# Charge and shape on the strands of an elongation factor

A surface that mixes acidic, basic and greasy side chains poses an awkward problem: a charge that suits one neighbor may repel the next. The strands and loops of transcription elongation factor 1 homolog from Arachis, the target of this nanobody, form such a surface. All structures and outcomes here came from computer prediction, and none was tested experimentally.

Target sequence: MGKRKSRKKTAAPKKKREKLETVFSCPFCNHENSVECHICDGFSDMKNMIGELACRICQESFSTAITALSEPIDIYSEWIDECERVNKLEEEGEEA

Starting nanobody: EVQLVESGGGLVQAGESLRLSCAASGSLSSFSRMGWYRQPPGKQREGVAAIFSNGNTLYAESVKGRFAISKANAKNTVYLQMNSLRPEDTAVYYCKVRKSFIEYWGQGTQVTVSS

Folding the sequences together gives this model.
């Protein structure tokens, strides 16, 4: 009876805080493929996860609470929406 | 370099309230998230509450309905209102902020809840 699992040498270390490369453009500096996604446990109860996007070029970043079903594109959409909201406030006057 | 100074800890009786403050040396608007963590005696540090730049909040289940996190950007300060305190809330409470993948921690403030 052969081994149930294929022989594989240890893959690169996996951590709960793995960086995920994306194809997203940074909404601040517009560099393509510049946004990294980090997903980690928010708290010990594992119900609350945190997603973070950051541009490796200009260092702008965004964090939000996520679930296990969230994907990087969902987090990116929230970031774009937040940028749009802030831009509208700036167009209408100074932020308070 | 970001410096954080916590205050407001102390000894209280069960059922009482405390308000913790964390003053930051930088602008709060530059942090992607801010939060409170605690380390109970003899246990690992655990998350308590977080607040994101857009004002959304996140709480550990053990503190929901009793604790409230808030921020005042004009004062560069993050707060933790702790109501209906219980002996199991006894811990050192730490403020943390995150900027560009770097986390900054305060020195901690002791909260002790008796009887």
């Amino acid at each position: 009876m052969g081994k149930r699992k294929s022989r594989k040498k240890t893959a690169a270390p996996k951590k709960k805080r793995e960086k995920l490369e994306t194809v997203f453009s940074c909404p601040f500096c517009n560099h393509e493929n510049s946004v990294e996604c980090h997903i980690c446990d928010g708290f010990s109860d594992m119900k609350n996860m945190i997603g973070e996007l950051a541009c490796r070029i200009c260092q702008e970043s965004f964090s939000t609470a996520i679930t296990a079903l969230s994907e990087p594109i969902d987090i990116y959409s929230e970031w774009i929406d937040e940028c749009e909201r802030v831009n509208k406030l700036e167009e209408e006057g100074e932020e308070a | 370099e970001v410096q954080l100074v916590e205050s407001g800890g102390g000894l209280v009786q069960a059922g009482e309230s405390l308000r913790l403050s964390c003053a930051a040396s930088g602008s709060l608007s530059s942090f992607s998230r801010m939060g409170w963590y605690r380390q109970p005696p003899g246990k690992q540090r655990e998350g308590v509450a977080a607040i994101f730049s857009n004002g959304n909040t996140l709480y550990a289940e053990s503190v929901k309905g009793r604790f409230a996190i808030s921020k005042a950007n004009a004062k560069n300060t993050v707060y933790l209102q702790m109501n209906s305190l219980r002996p199991e809330d006894t811990a050192v409470y730490y403020c943390k902020v995150r900027k560009s993948f770097i986390e900054y921690w305060g020195q901690g403030t002791q909260v002790t809840v008796s009887s």

Numbering is sequential along each chain and follows no antibody scheme. Each candidate was built from the current lead, initially the starting nanobody, and compared with it.

## CDR2 and its neighbors

The first candidate, Asn54Ala with Tyr59Phe in CDR2, was predicted to bind worse. Asn54 had only grazed the target's Glu82, and Tyr59 had made a backbone hydrogen bond to its Asn48. Phenylalanine keeps that backbone, so these contacts did not explain why the model found no reliable pose.

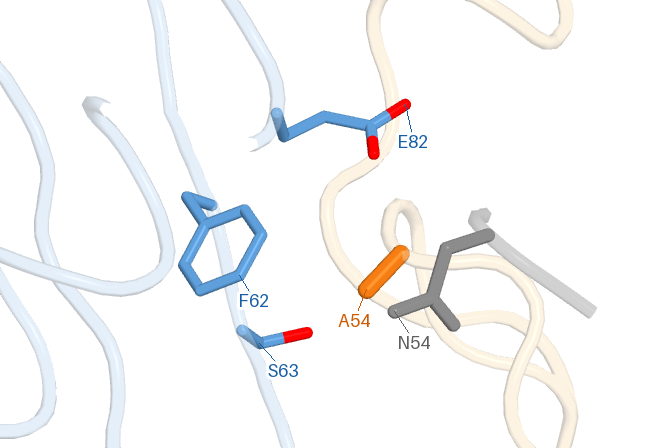
Asn54Ala near the target's Phe62, Ser63 and Glu82, with the old side chain gray, the new one orange and target residues blue. Here and below, any dashes link polar atoms that lie close in one sampled model; the description keeps to bonds found in a majority of the models.

Arg33Gln, Ala50Met, Phe52Tyr and Phe101Ile, spanning all three CDRs, gave a predicted loss and an uncertain pose. Arg33 had formed a salt bridge with the target's Glu52, and Ala50 had brushed its Phe43. Phe52 had rested on target Ile50 and Ser63 through Ala65, and Phe101 on target His38, Glu52 and Ala54. No single substitution could be blamed.

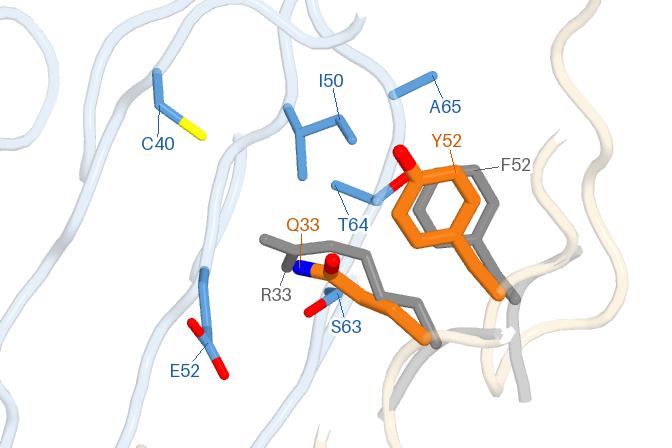
Phe52Tyr and Arg33Gln laid onto the earlier pose, near target Ile50, Glu52 and Ser63.

The calculation disfavored Phe52Trp, Asn54Arg, Leu58Phe and Ser100Val, which could not be placed reliably. In CDR2, Leu58 had lain against the target's Phe43 and Asn48; in CDR3, Ser100 had hydrogen-bonded to the target's Gln59 backbone. Every replacement was bulkier, so crowding was one possibility.

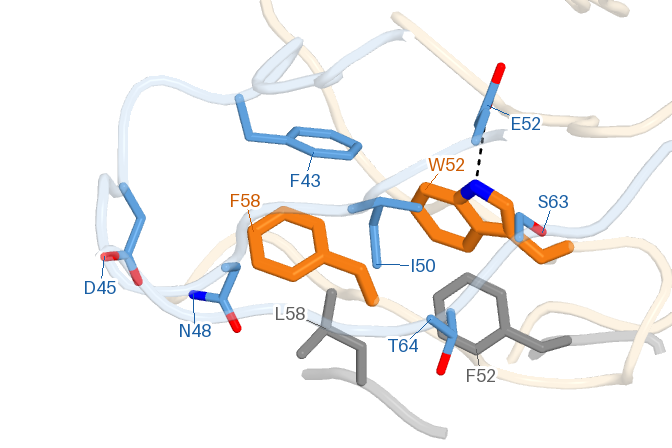
Phe52Trp and Leu58Phe near target Phe43, Asn48, Ile50 and Ser63.

Ser32Thr in CDR1 with Leu58Thr was predicted to bind worse, with no dependable pose. Ser32 had hydrogen-bonded to the target's Glu52 and Ser63. Branching may have disturbed that geometry, or the shorter, polar Thr58 may have covered the target's Phe43 poorly.

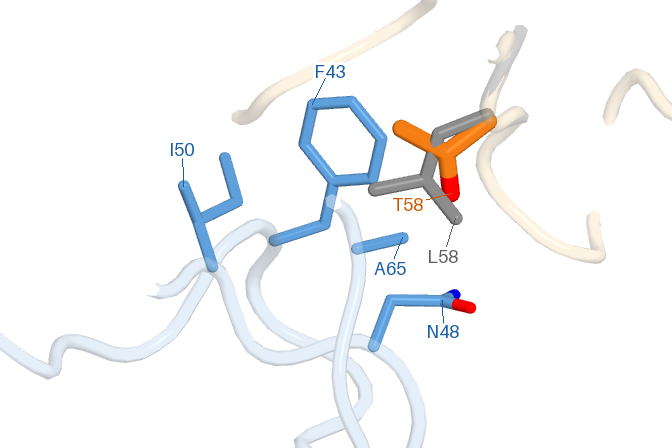
Leu58Thr laid onto the earlier pose, near target Phe43 and Asn48.

## The charged patch

Arg33Glu in CDR1 and Arg98Glu in CDR3 brought a large predicted gain and became the current lead. Both arginines had paired with the target's Glu52, but Arg98 also sat near its positive Arg17. In a shifted pose, Glu98 formed salt bridges with target Lys15 and Arg17, Glu33 lay against target Ile50, and Phe101 reached target Leu53. Relieving repulsion near Arg17 may have outweighed placing both glutamates near Glu52.

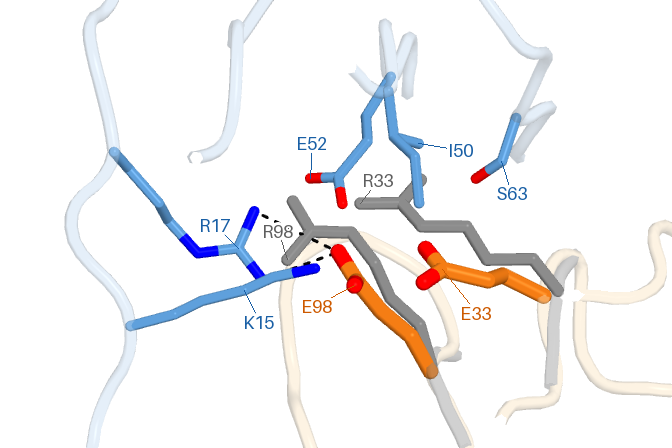
Arg33Glu and Arg98Glu near target Lys15, Arg17 and Glu52, with the old binder laid onto the new pose.

Lys99Arg with Glu103Asp, both in CDR3, produced a predicted loss. Position 99 still only skimmed the target's Ser61. Asp103 kept the salt bridges to target Lys15 and Arg17 but no longer lay against Arg17, suggesting that glutamate's extra length helped.

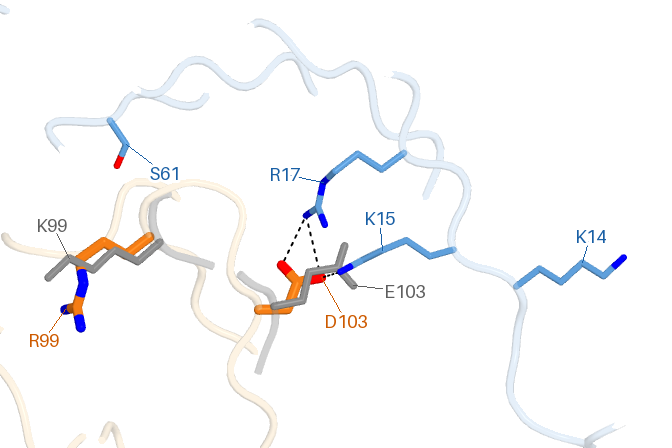
Glu103Asp and Lys99Arg near target Lys15, Arg17 and Ser61.

## The packing surfaces of the loops

Ser32Ala, Ala50Tyr, Leu58Arg and Phe101Arg were strongly disfavored by the calculation, and the pose became unreliable. Ser32 had hydrogen-bonded to the target's Ser63, while Ala50 and Leu58 faced its Phe43 and Ile50. Phe101 had covered target Glu36, His38 and Glu52 through Ala54. Putting charges in place of these hydrophobic contacts was plausibly costly.

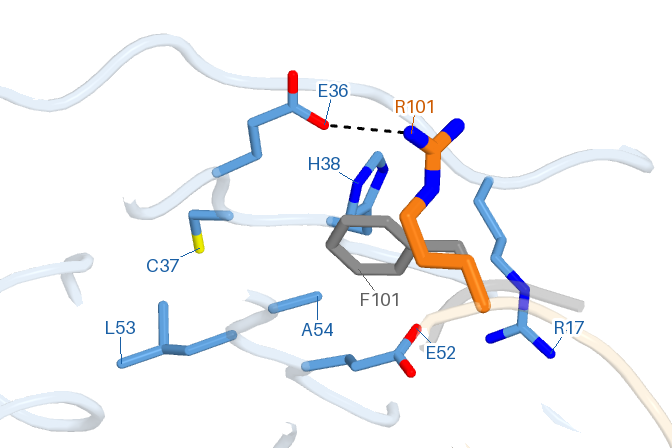
Phe101Arg near target Glu36, His38, Glu52 and Ala54.

Asn56Gly, Leu58Met, Lys99Arg and Ser100Ala were predicted to bind better and were carried forward. The flexible Met58 kept leucine's contacts and added the target's Gly42, while Arg99 gained a hydrogen bond to the target's Gln59 backbone. Ala100 gave up serine's bond to Gln59 but kept a backbone bond to target Ser61. CDR2 position 56 made no lasting contact either way. The credit could not be divided.

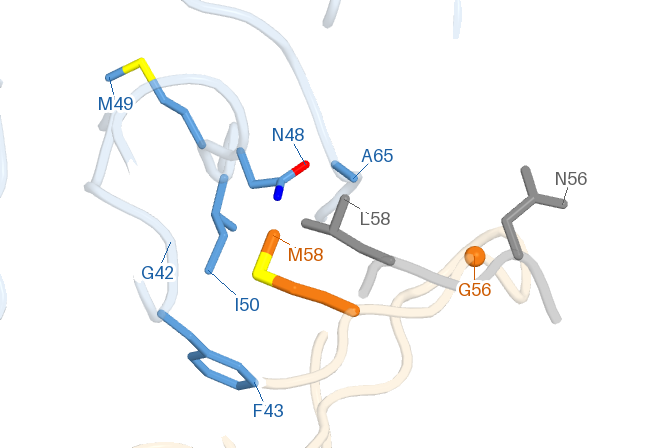
Leu58Met and Asn56Gly, with target Gly42, Phe43, Asn48 and Ile50.

A predicted loss followed Phe52Leu with Arg99Ala. Leu52 still met the target's Thr64 and Ala65 but lost Ile50 and Ser63, and Ala99 lacked the bond to target Gln59. Either shortened side chain could have been responsible.

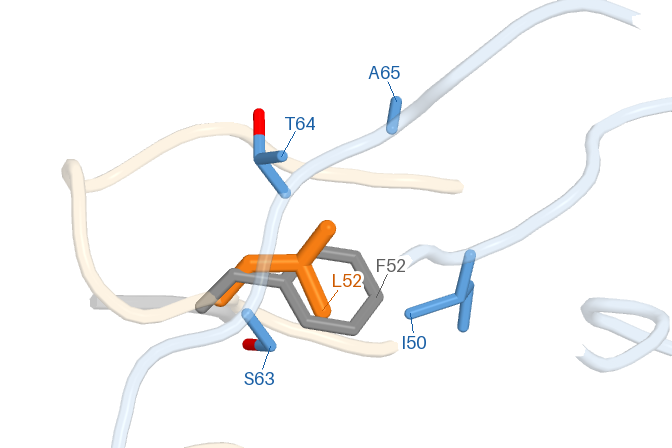
Phe52Leu near target Ile50, Ser63, Thr64 and Ala65.

Ser32Leu, Phe52Thr, Asn54Tyr and Ala100Leu were predicted to bind far worse. Thr52 lost the target's Ile50 and Ala65, Tyr54 traded a hydrogen bond to target Thr64 for contact with Phe62 and Glu82, and Leu100 lost the backbone bond to target Ser61. Broader packing by Leu32 and new hydrogen bonds elsewhere apparently did not compensate.

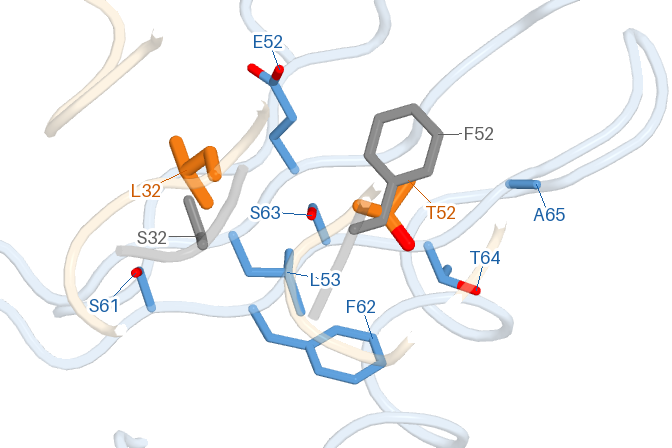
Ser32Leu and Phe52Thr near target Glu52 and Ser61 through Ala65.

## Around the target's Glu52 and Ser63

Glu33Ser with Glu98Thr left predicted binding about level, and the current lead stayed. The salt bridges from position 98 to target Lys15 and Arg17 vanished, but so did the like charges beside target Glu52. These effects may have cancelled, suggesting that the earlier gain owed much to removing the arginines.

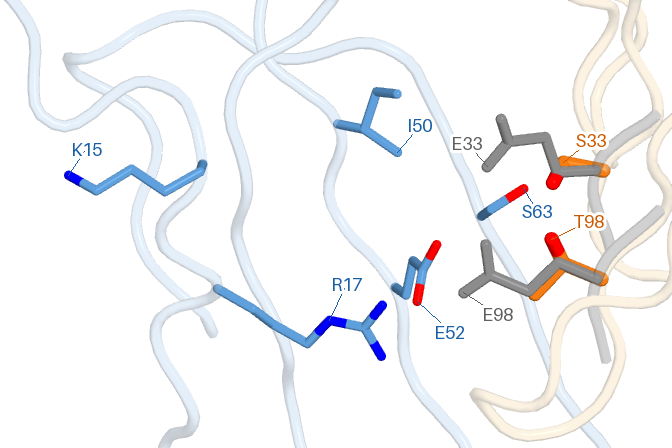
Glu98Thr and Glu33Ser near target Lys15, Arg17 and Glu52.

Four CDR2 substitutions, Phe52Met, Ser53His, Asn54Thr and Met58Tyr, caused a large predicted loss with no trustworthy pose. Ser53 had lain against the target's Phe62 and paired backbone to backbone with its Ser63, beside the bond from Asn54 to target Thr64. That pairing and the packing by Phe52 and Met58 were all put at risk together.

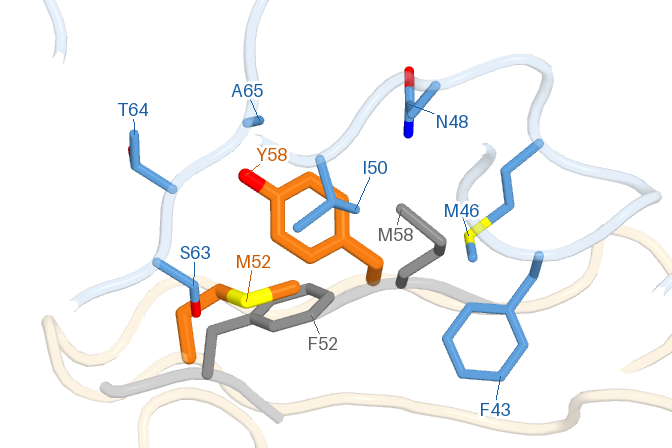
Met58Tyr and Phe52Met near target Phe43, Asn48, Ile50 and Thr64.

Ser53Phe with Glu98Gln was disfavored by the calculation. Gln98 exchanged its salt bridges for a hydrogen bond to the target's Glu52. Phe53 lost the pairing with target Ser63 and merely grazed Glu82. Since a neutral residue at 98 had been tolerated alongside Ser33, the bulky Phe53 was the likelier cause.

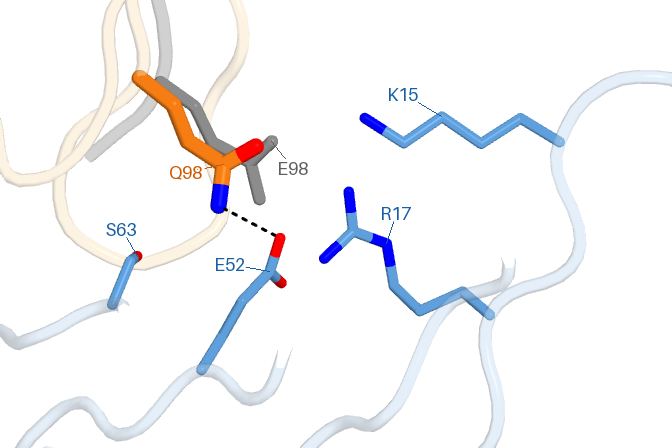
Glu98Gln near target Lys15, Arg17 and Glu52.

## The tip of CDR3 and its surroundings

Tyr59Pro with Ala100Pro was predicted to bind much worse and could not be placed reliably. Tyr59 had only brushed the target's Phe43, but Ala100 had made a backbone bond to its Ser61. Proline lacks an amide hydrogen and restricts the backbone, which may have upset either loop.

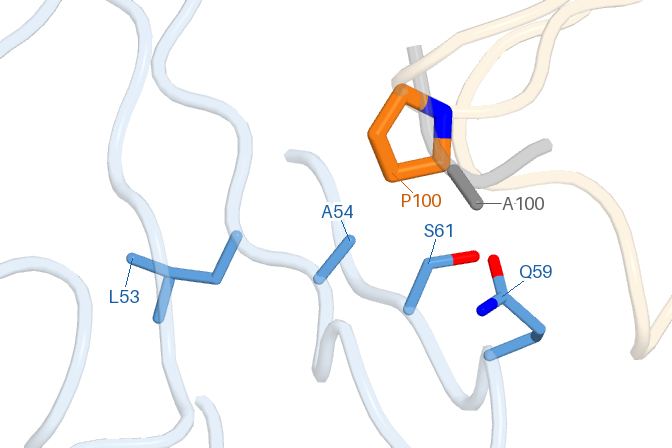
Ala100Pro laid onto the earlier pose, near target Gln59 and Ser61.

The calculation strongly disfavored Phe52Ile, Arg99Gln, Ala100Leu and Phe101Arg, leaving the pose uncertain. They removed both aromatic rings from their packing sites and altered the residues lying along the target's Gln59 and Ser61, so several causes were possible.

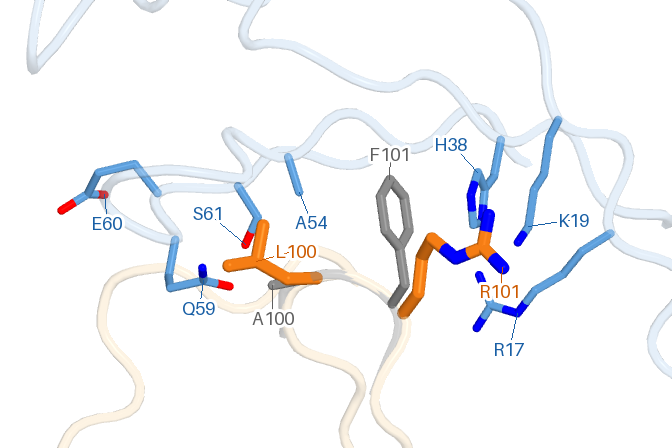
Phe101Arg and Ala100Leu laid onto the earlier pose, near target His38, Ala54, Gln59 and Ser61.

Met58Leu with Phe101Lys gave a large predicted loss and no credible pose. Leucine had served at 58 in earlier leads, so suspicion fell on Lys101, which offered no flat ring to cover the target's His38 and Ala54.

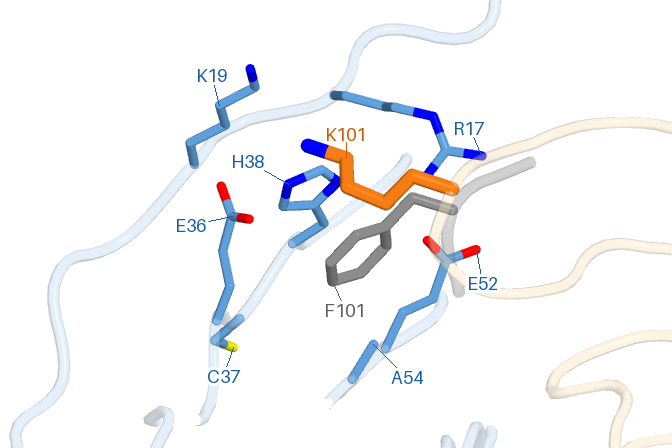
Phe101Lys laid onto the earlier pose, near target Glu36, His38 and Ala54.

## CDR1 and the central strands

Ser30Arg and Met34Ile in CDR1 were favored by the calculation and joined the current lead. Neither position held a persistent target contact before or after, although Arg99 now also lay against the target's Gln59. Any effect was probably indirect, and the contacts did not explain it.

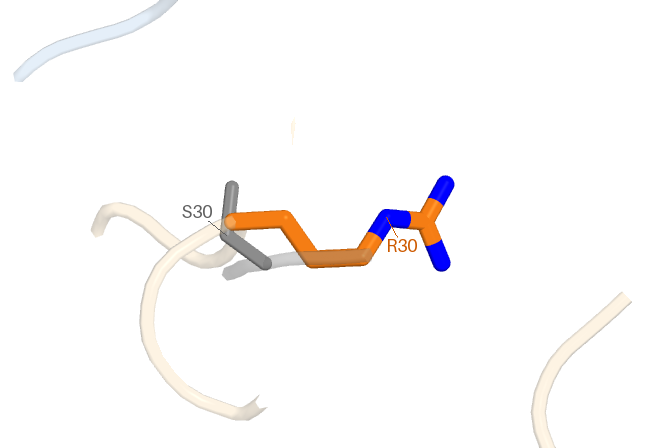
Ser30Arg, with no target residue close enough to be drawn.

Ser32Lys with Phe101Pro was predicted to bind far worse, without a reliable pose. Ser32 had nestled against the target's Ser61 and Phe62, with a backbone bond to Ser63. Lysine may have been too long there, while proline removed the aromatic ring and constrained CDR3.

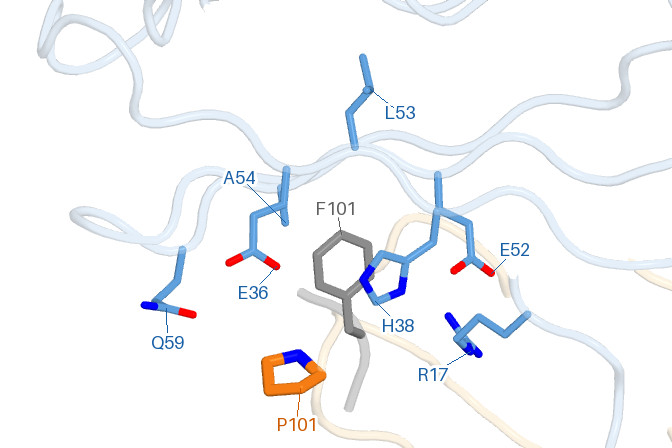
Phe101Pro laid onto the earlier pose, near target Glu36, His38, Glu52 and Ala54.

## The whole interface

The best design carried Ser30Arg, Arg33Glu, Met34Ile, Asn56Gly, Leu58Met, Arg98Glu, Lys99Arg and Ser100Ala. It was predicted to bind far better than the start, with a confidently modelled interface.

Final nanobody: EVQLVESGGGLVQAGESLRLSCAASGSLSRFSEIGWYRQPPGKQREGVAAIFSNGGTMYAESVKGRFAISKANAKNTVYLQMNSLRPEDTAVYYCKVERAFIEYWGQGTQVTVSS

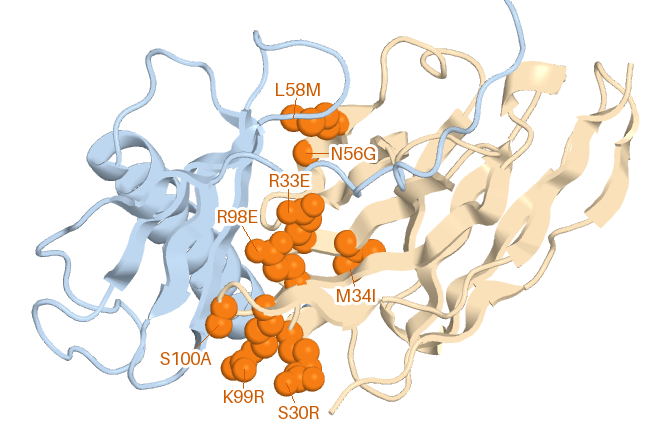
The final complex, with the target pale blue, the binder pale orange and side chains that differ from the start as orange spheres.

The predictions favored phenylalanine at binder position 52, over the target's Ile50 and Ser63 through Ala65, and at 101, over its His38 and Ala54. A flexible hydrophobic residue at 58, methionine or leucine, suited target Phe43. Small residues at 32, 53 and 100 accompanied backbone bonds to target Ser63 and Ser61, supported by Asn54 at target Thr64 and Arg99 at target Gln59.

At the charged patch, the predictions favored glutamate at 103 facing the target's Arg17, and either glutamates or small polar residues at 33 and 98. They argued against the original arginine pair, replacing either phenylalanine, bulk at the small positions and proline at the CDR3 tip. Because substitutions always came in groups, each of these single-position preferences remains an inference.